# Fitting a nanobody to the sulfur carrier protein ThiS

A binder for this site on the bacterial sulfur carrier protein ThiS faces a mixed chemical problem. Greasy side chains on the target's strands sit among acidic, basic and polar groups. Covering the former excludes water favorably, but covering the latter costs energy unless the binder supplies new partners for them.

All structures and binding outcomes here are computed predictions, and none comes from an assay.

Target sequence: MTLTINGEKKSFEKTSLNIRNLLELLDLPLDHIAVELNRSIIPKSQFAETPLADEDVIEIVRFVGGGKSSPSGQLII

Starting nanobody: QVQLVEYGGGSVQAGGYLRLSCVASGSKIIIYLMGWYRQAPGKERELVASILLGFGTDYADSVKGRFTISRDNAKNTVYLQMNSLKPEDTAVYYCAAFIRFGRPYLYWGQGTQVTVSS

Folding the sequences together gives this model.
């Protein structure tokens, strides 16, 4: 299936993914994270029960630990 | 224009409590994730707590059980209730948010000082 993630198209061999599977494939921790699927923000409690479809549009943002003098937030692009 | 403004910093004795608030302002904004960082002098800024639209909360181990993050979605405001304060909690506390105004972007407040004396 093909997904648009943070504005970039990505292809996956699997044809059956949910949000939790996607985050695992991307090696993203589940804490301090937000996922928007087709302009709807999905709570963490629903990640494993929210299926993904071909051509879905996803935005993923996560707070990360800080650095000296300024913290870094990370957008996954 | 998007702005984050922190309120509620101050000085307390150890064992005391404070409540911080952070107000996000701007027209036609969508807030994905809000949270608090802190930075003590000479130390790296560290993530303290985060909240997703009043649902999922996450905490640093050093504050679990003492700090509670909450949100008022109608006011685009996040709160950090800080109980059982310790001198090691002394820091500048920064509000941070991922906000969509076009594309998602990370915004920061100016910071508010919290001082815990023994």
């Amino acid at each position: 299936m093909t997904l648009t993630i943070n504005g970039e198209k990505k292809s996956f061999e699997k044809t059956s993914l949910n949000i939790r599977n996607l985050l695992e494939l991307l090696d993203l921790p589940l804490d301090h994270i937000a996922v928007e699927l087709n302009r709807s923000i999905i709570p963490k409690s629903q990640f494993a029960e929210t299926p993904l479809a071909d051509e879905d549009v996803i935005e993923i943002v996560r707070f990360v630990g800080g650095g000296k003098s300024s913290p870094s937030g990370q957008l996954i692009i | 224009q998007v702005q984050l403004v922190e309120y509620g910093g101050g000085s307390v004795q150890a064992g005391g409590y404070l409540r911080l608030s952070c107000v996000a302002s701007g027209s036609k904004i969508i807030i994905y994730l809000m949270g608090w960082y802190r930075q003590a002098p000479g130390k790296e800024r560290e993530l303290v707590a985060s909240i997703l639209l009043g649902f999922g909360t996450d905490y640093a181990d050093s504050v679990k059980g003492r700090f509670t993050i909450s949100r008022d979605n109608a006011k685009n405001t996040v709160y950090l209730q800080m109980n059982s304060l310790k001198p090691e909690d002394t820091a500048v506390y920064y509000c941070a948010a991922f906000i969509r105004f076009g594309r998602p972007y990370l915004y920061w407040g100016q910071g508010t000082q919290v001082t815990v004396s023994s």

Residues are numbered sequentially along each chain, without an antibody numbering scheme. CDR1, CDR2 and CDR3 are the nanobody's variable loops.

In the starting model, the binder's L33, Y37, L47, S50, A96, F98 and L106 gather around the target's F63. The binder's Y32, L52 and L53 cover target I41, while its S50 and D58 engage target H32. Each trial makes replacements in the current lead, the best design so far, which is initially this starting nanobody.

## Trial 1: D58→E, R103→F, L106→I

Provided D58→E, R103→F and L106→I are present, the binder's hold on the target is predicted to loosen greatly. The variant cannot be placed reliably. In the lead, D58 in CDR2 hydrogen-bonds to the backbone of target H32 and forms a salt bridge with target K44. Glutamate keeps the charge but may overshoot these partners. In CDR3, L106 rests against target F63 and R103 has no steady partner. The three effects cannot be separated.

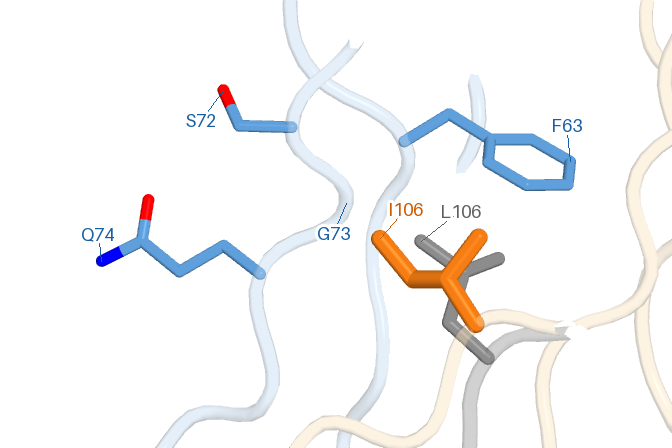
L106→I near target F63 and Q74, overlaid on the earlier pose, with the old side chain gray, the new one orange and target residues blue. Here and below, any dashes link polar atoms that lie close in one sampled model; the text counts only contacts that most of the models share.

## Trial 2: Y32→L, F98→A, P104→L

The predicted effect of Y32→L, F98→A and P104→L is that binding gets weaker. In CDR1, leucine still meets target E36 and I41 but loses tyrosine's hydrogen bond to E36 and its contact with V61. In CDR3, F98 spans target V61, R62, F63 and L75, whereas alanine reaches only V61. L104 settles against V61, which proline only grazes, and binder S50 loses touch with target F63.

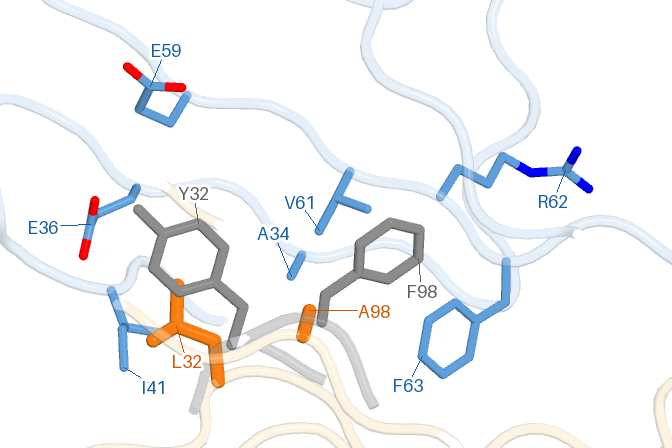
Y32→L and F98→A beside target E36, I41, V61 and F63.

## Trial 3: L33→R, D58→E

L33→R with D58→E is expected to make the nanobody a much looser binder than the current lead. No dependable arrangement emerges. L33 in CDR1 lies against target I33, A34 and F63, a nonpolar patch where arginine's charge would probably be poorly accommodated. D58→E is shared with trial 1, so it is also a suspect.

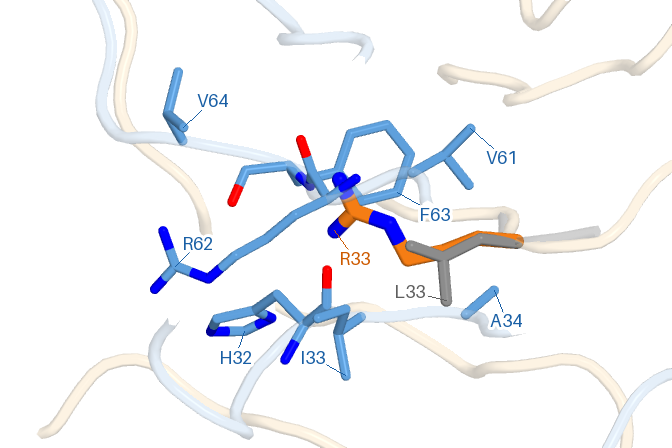
L33→R among target I33, A34 and F63, overlaid on the earlier pose.

## Trial 4: Y32→L, F98→A

The Y32→L, F98→A variant looks, in the prediction, like neither a better nor a worse binder than the current lead, which stays. L32 leaves target E36 but keeps I41 and V61, and A98 retains target F63 and L75. New contacts may compensate, such as binder P104 against target V61 and binder L106 against target Q74. Trial 2 differs only by P104→L, which suggests that leucine is the liability there, perhaps because proline shapes the loop.

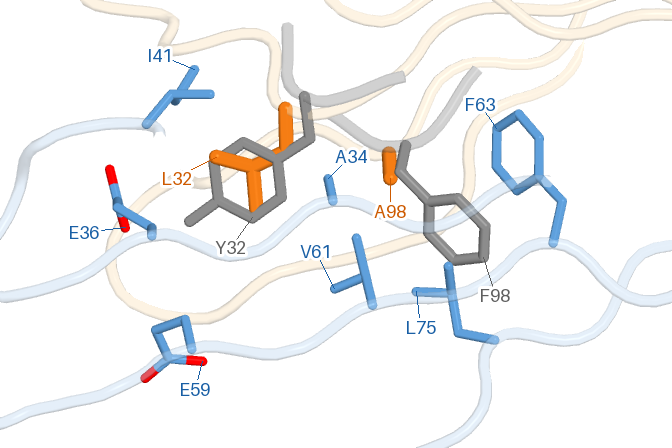
Y32→L and F98→A with target I41, V61, F63 and L75.

## Trial 5: Y32→F, S50→T, D58→L

With Y32→F, S50→T and D58→L present, the binder's hold is expected to loosen sharply. Its position becomes uncertain. Phenylalanine lacks the hydroxyl that bonds to target E36, though trial 4 suggests this bond is expendable. Threonine retains a hydroxyl like the one S50 offers target H32. Leucine can reproduce neither D58's hydrogen bond nor its salt bridge, making it a plausible culprit.

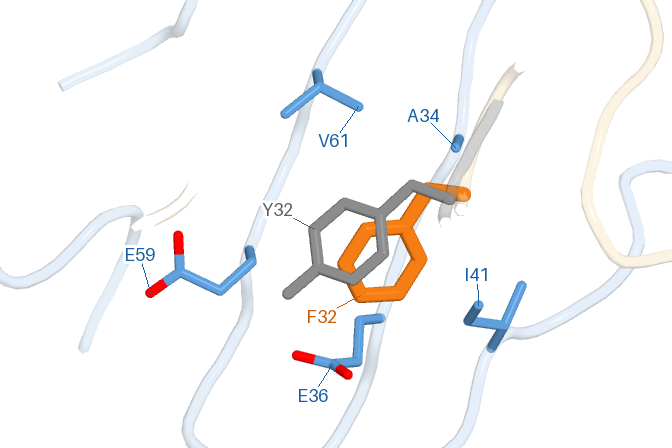
Y32→F near target E36, I41 and V61, overlaid on the earlier pose.

## Trial 6: R103→L, L106→K

The predicted effect of R103→L and L106→K is that binding gets weaker. The model cannot settle on a placement. Binder R103 has no steady contact to lose at this stage, whereas L106 helps cover target F63. Lysine may bring an unwelcome charge to that aromatic ring.

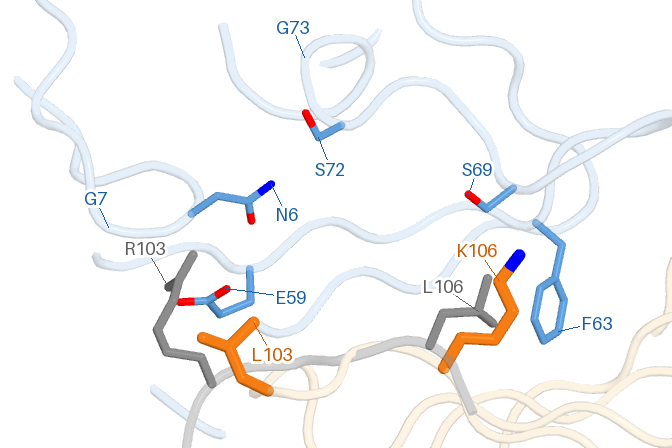
R103→L and L106→K with target N6, E59 and F63.

## Trial 7: L33→D, P104→L

L33→D and P104→L are predicted to make the binder far looser than the current lead. There is no trustworthy complex to inspect. Aspartate would place a short, strongly hydrated side chain against target I33, A34 and F63, probably an expensive burial. P104→L is already suspect and may add to the loss.

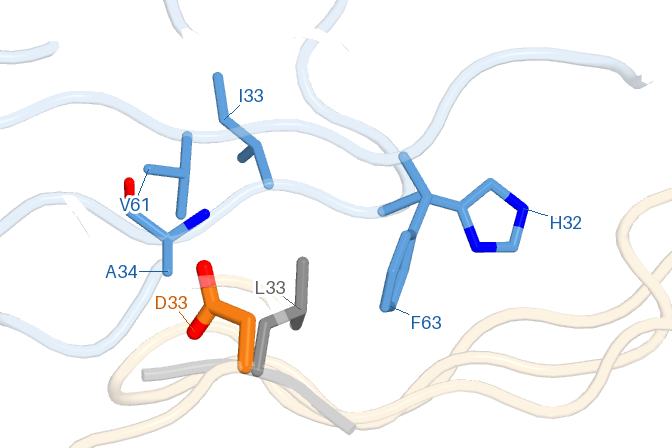
L33→D facing target I33, A34 and F63, overlaid on the earlier pose.

## Trial 8: Y32→K, S50→L, L53→P

The Y32→K, S50→L, L53→P variant looks like a much worse binder than the current lead in the model. Its docking is unresolved. Lysine might pair with target E36, but position 32 also faces the nonpolar I41 and V61. Leucine removes S50's hydrogen bond to target H32 and adds bulk, while proline could distort CDR2 where L53 meets target I41.

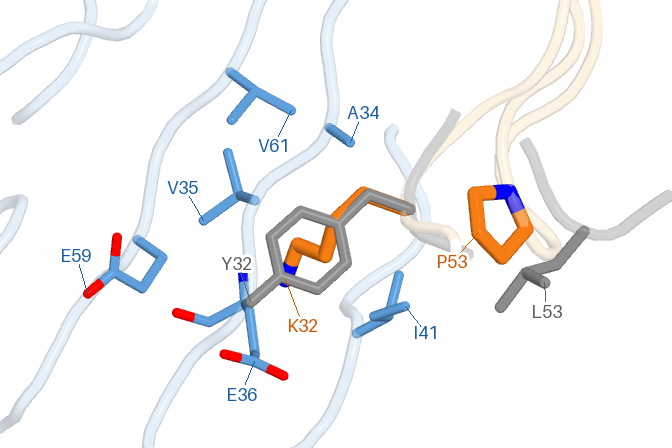
Y32→K and L53→P around target E36, I41 and V61, overlaid on the earlier pose.

## Trial 9: Y32→R, S50→P

Provided Y32→R and S50→P are present, the predicted hold loosens markedly. The binder finds no reliable position. Arginine again brings charge toward target I41 and V61. Proline has no hydroxyl for target H32 and may disrupt the strand at the base of CDR2.

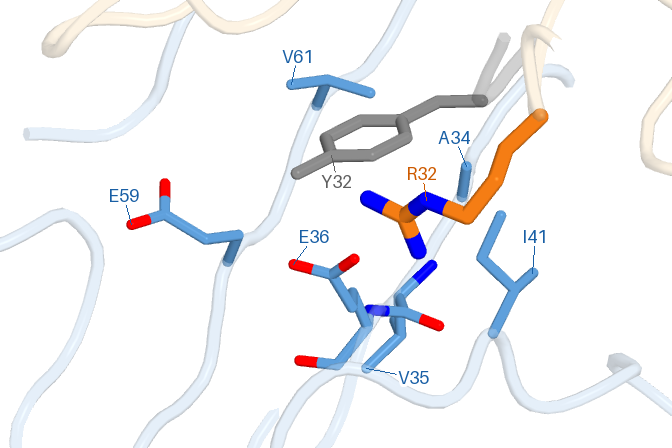
Y32→R near target E36, I41 and V61, overlaid on the earlier pose.

## Trial 10: Y32→L, G56→N

The expected effect of Y32→L and G56→N is that binding gets stronger, and this variant becomes the current lead. L32 gives up target E36 but keeps I41 and V61, while binder R100 now lies against target E36 and R39. In CDR2, G56 has no steady partner, whereas asparagine contacts target K44 and hydrogen-bonds to its backbone. That added anchor is an attractive explanation, although neither replacement is tested alone.

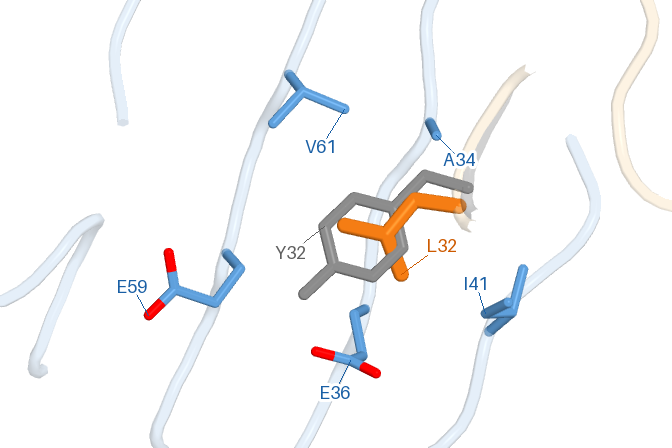
Y32→L beside target A34, E36, I41 and V61.

## Trial 11: Y59→N, A96→M, R100→Q

Y59→N, A96→M and R100→Q are expected to make the nanobody a far looser binder than the current lead. No convincing placement results. Binder A96 already meets target F63, so methionine may crowd the ring. Glutamine forfeits R100's salt bridge to target E36 but also removes a like charge near target R39. Binder Y59 only brushes target H32, so its contacts explain little.

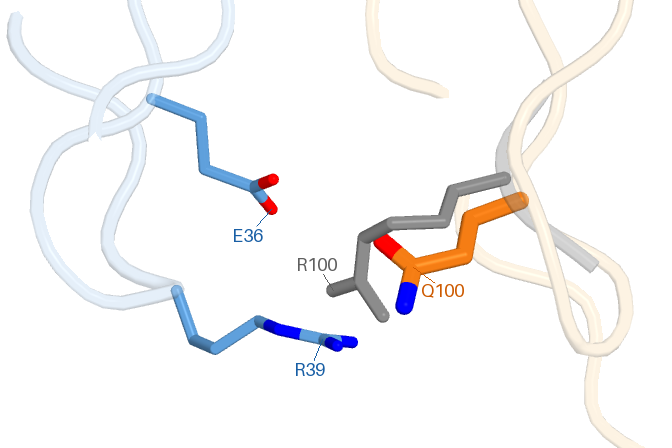
R100→Q near target E36 and R39, overlaid on the earlier pose.

## Trial 12: L32→T, G35→D, F98→G

The L32→T, G35→D, F98→G variant looks like a much poorer binder than the current lead, as computed. Its orientation is uncertain. Threonine offers target I41 and V61 less nonpolar surface, and glycine removes F98's cover over target V61 and F63. Binder G35 sits at the edge of F63, where aspartate would probably add unwanted bulk and charge.

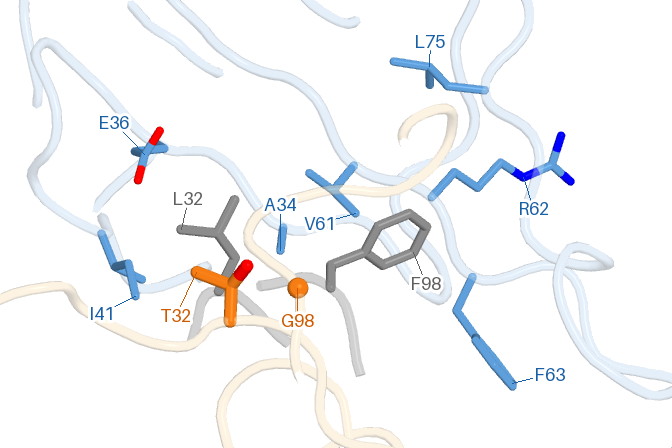
L32→T and F98→G with target I41, V61 and F63.

## Trial 13: S50→N, D58→L, P104→T

With S50→N, D58→L and P104→T present, the hold is predicted to loosen severely. The complex is poorly defined. The first two replacements disturb both of the binder's hydrogen bonds to target H32, and leucine cannot pair with target K44. Threonine also displaces the proline that now rests on target E59 and V61.

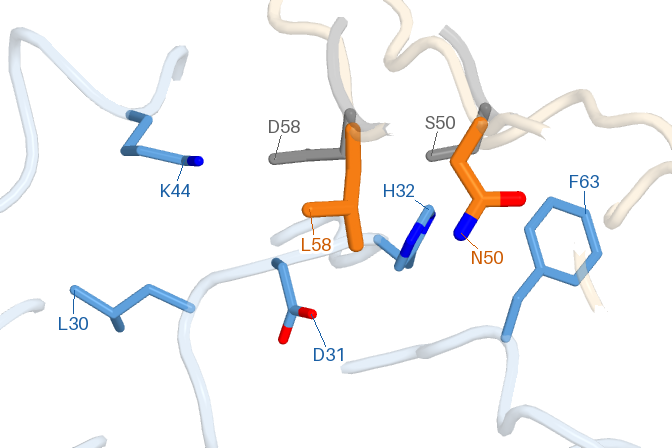
S50→N and D58→L around target D31, H32 and K44, overlaid on the earlier pose.

## Trial 14: L33→I, N56→S, F98→A

The computed effect of L33→I, N56→S and F98→A is that binding gets weaker. The new isoleucine keeps target A34 and F63 but trades target I33 for H32. Serine loses N56's grip on target K44, and A98 only skims target V61 and F63. Binder L32, S50 and L52 also shed contacts, suggesting that these smaller or differently branched side chains loosen the surrounding fit.

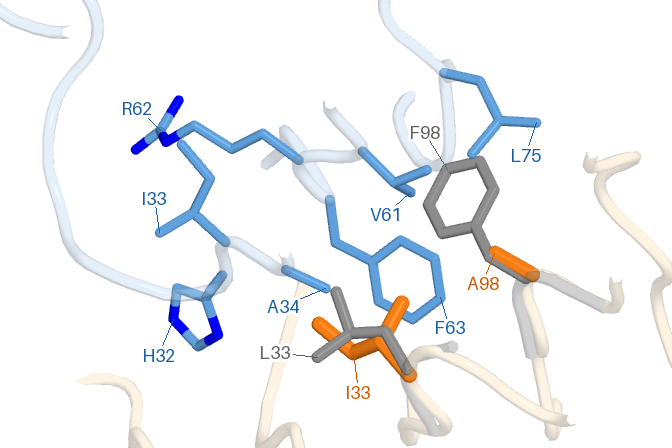
L33→I and F98→A beside target I33, A34, V61 and F63.

## Trial 15: L52→D, L53→S

L52→D and L53→S are predicted to make the nanobody a tighter binder, and both carry forward in the current lead. These CDR2 leucines lie against target I41, with L52 also reaching A34. Afterward, D52 hydrogen-bonds to the backbone of target K44, N56 loses its own bond there, and S53 only brushes target I41 and P43. Binder I30 picks up contact with I41. Polar residues may suit this edge of the site, though the exchange of contacts does not clearly explain the gain.

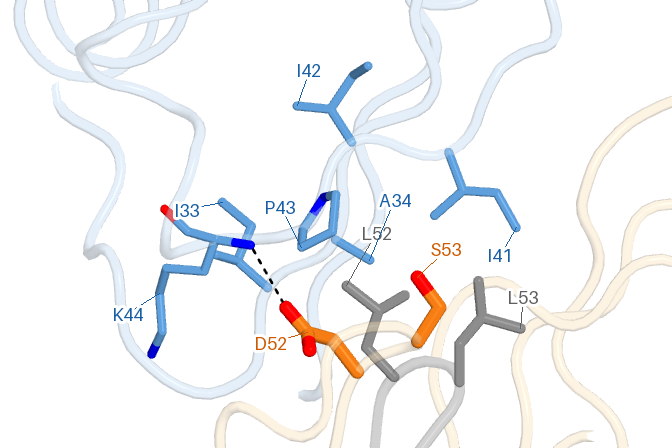
L52→D and L53→S near target I41, P43 and K44.

## Trial 16: L33→V, L106→D

The L33→V, L106→D variant looks like a far worse binder than the current lead in the prediction. The binder shifts on the target. Valine keeps target F63 but no longer reaches I33 or A34, and aspartate leaves F63, only grazing target S72. Binder Y37 loses F63 too, and S50 loses its bond to target H32. New CDR3 contacts with target E59 apparently cannot make up for the disrupted nonpolar cluster.

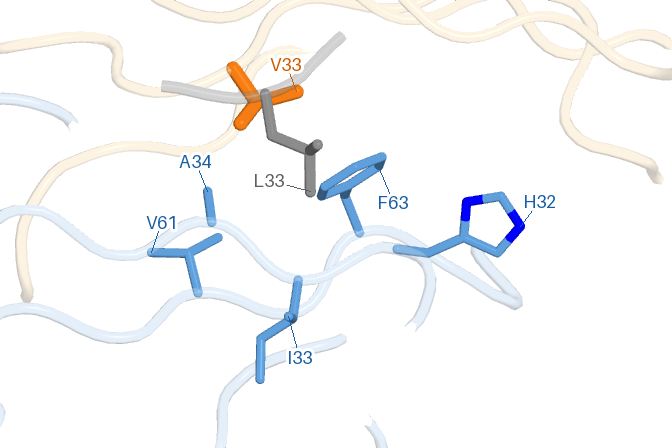
L33→V facing target I33, A34 and F63.

## Trial 17: S50→T, A97→V, R100→I

Provided S50→T, A97→V and R100→I are present, the binder's hold is predicted to tighten, and all three join the current lead. T50 preserves the hydrogen bond to target H32 and the contact with F63, so threonine alone probably does not explain trial 5. V97, like alanine, hardly reaches F63.

I100 gives up the salt bridge to target E36, escapes the like charge of target R39, and lies against E36 and I41. Binder L32 gains target A34, L33 gains V61, and N56 bonds to S45, while binder I30 and F98 lose target I41 and R62, respectively. Better nonpolar coverage may outweigh the lost ion pair, but the credit belongs to the set.

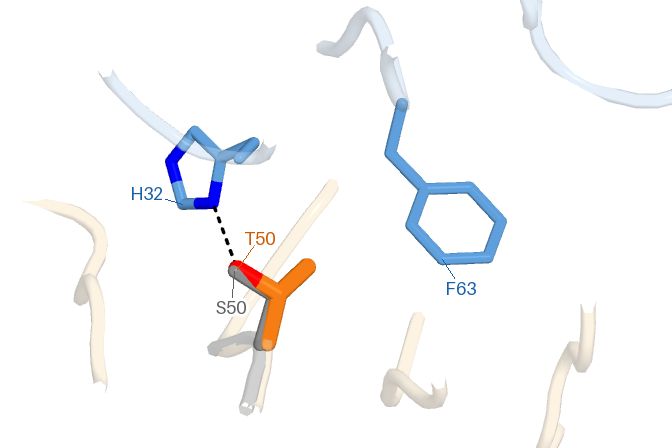
S50→T beside target H32 and F63.

## Trial 18: I31→L, D58→V, R103→H

The predicted effect of I31→L, D58→V and R103→H is that binding gets much weaker. The variant has no reliable placement. Valine cannot supply D58's bonds to target H32 and K44. In the current lead, R103 now bonds to the backbone of target N6 and pairs with target E59, which the shorter, mostly neutral histidine would struggle to do. Binder I31 has only marginal contact with target I41.

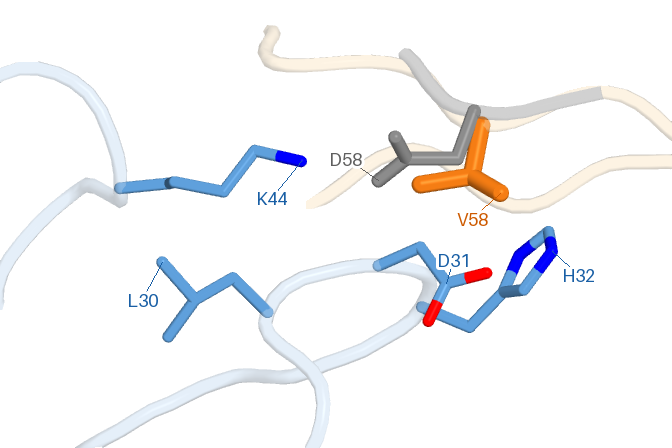
D58→V near target D31, H32 and K44, overlaid on the earlier pose.

## The resulting design

The best design comes from trial 17 and carries Y32→L, S50→T, L52→D, L53→S, G56→N, A97→V and R100→I. It is predicted to bind far better than the starting nanobody, with a confidently modelled interface.

Final sequence: QVQLVEYGGGSVQAGGYLRLSCVASGSKIIILLMGWYRQAPGKERELVATIDSGFNTDYADSVKGRFTISRDNAKNTVYLQMNSLKPEDTAVYYCAVFIIFGRPYLYWGQGTQVTVSS

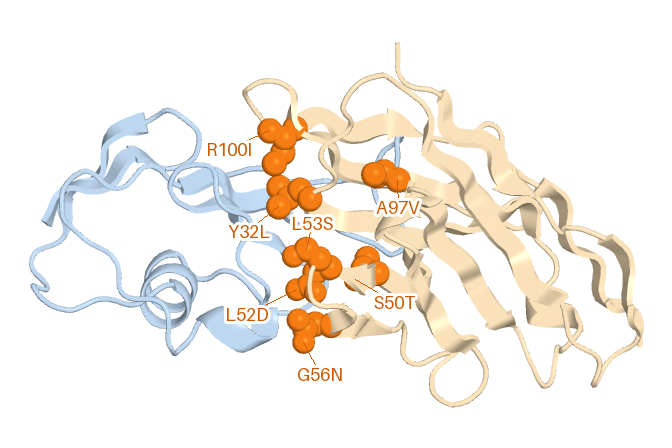
The whole final complex, with the target pale blue, the binder pale orange and side chains that differ from the start as orange spheres.

## What this target wants from a binder

The predictions favor a nonpolar enclosure around target F63, built from binder L33, A96, F98 and L106 with framework Y37 and L47. Every variant that replaces L33 or L106 fares worse, even with similar side chains. F98 seems more negotiable, since alanine is tolerated in one combination. Beside this core, the predictions favor leucine at binder position 32 and isoleucine at 100 to cover target I41, and proline at 104 against target V61.

At the polar edge, they favor a small hydroxyl side chain at binder position 50 for target H32, and aspartate at 58 for H32 and K44. All variants lacking D58 fare far worse, though each carries other replacements. Binder D52 and N56 suit the region around target K44 and S45, and R103 pairs with target E59.

The predictions argue against charge at binder positions 32, 33, 35 and 106, and against bulk or proline at 50. Most of these lessons come from combined replacements, so they are firmer for groups of residues than for any single one.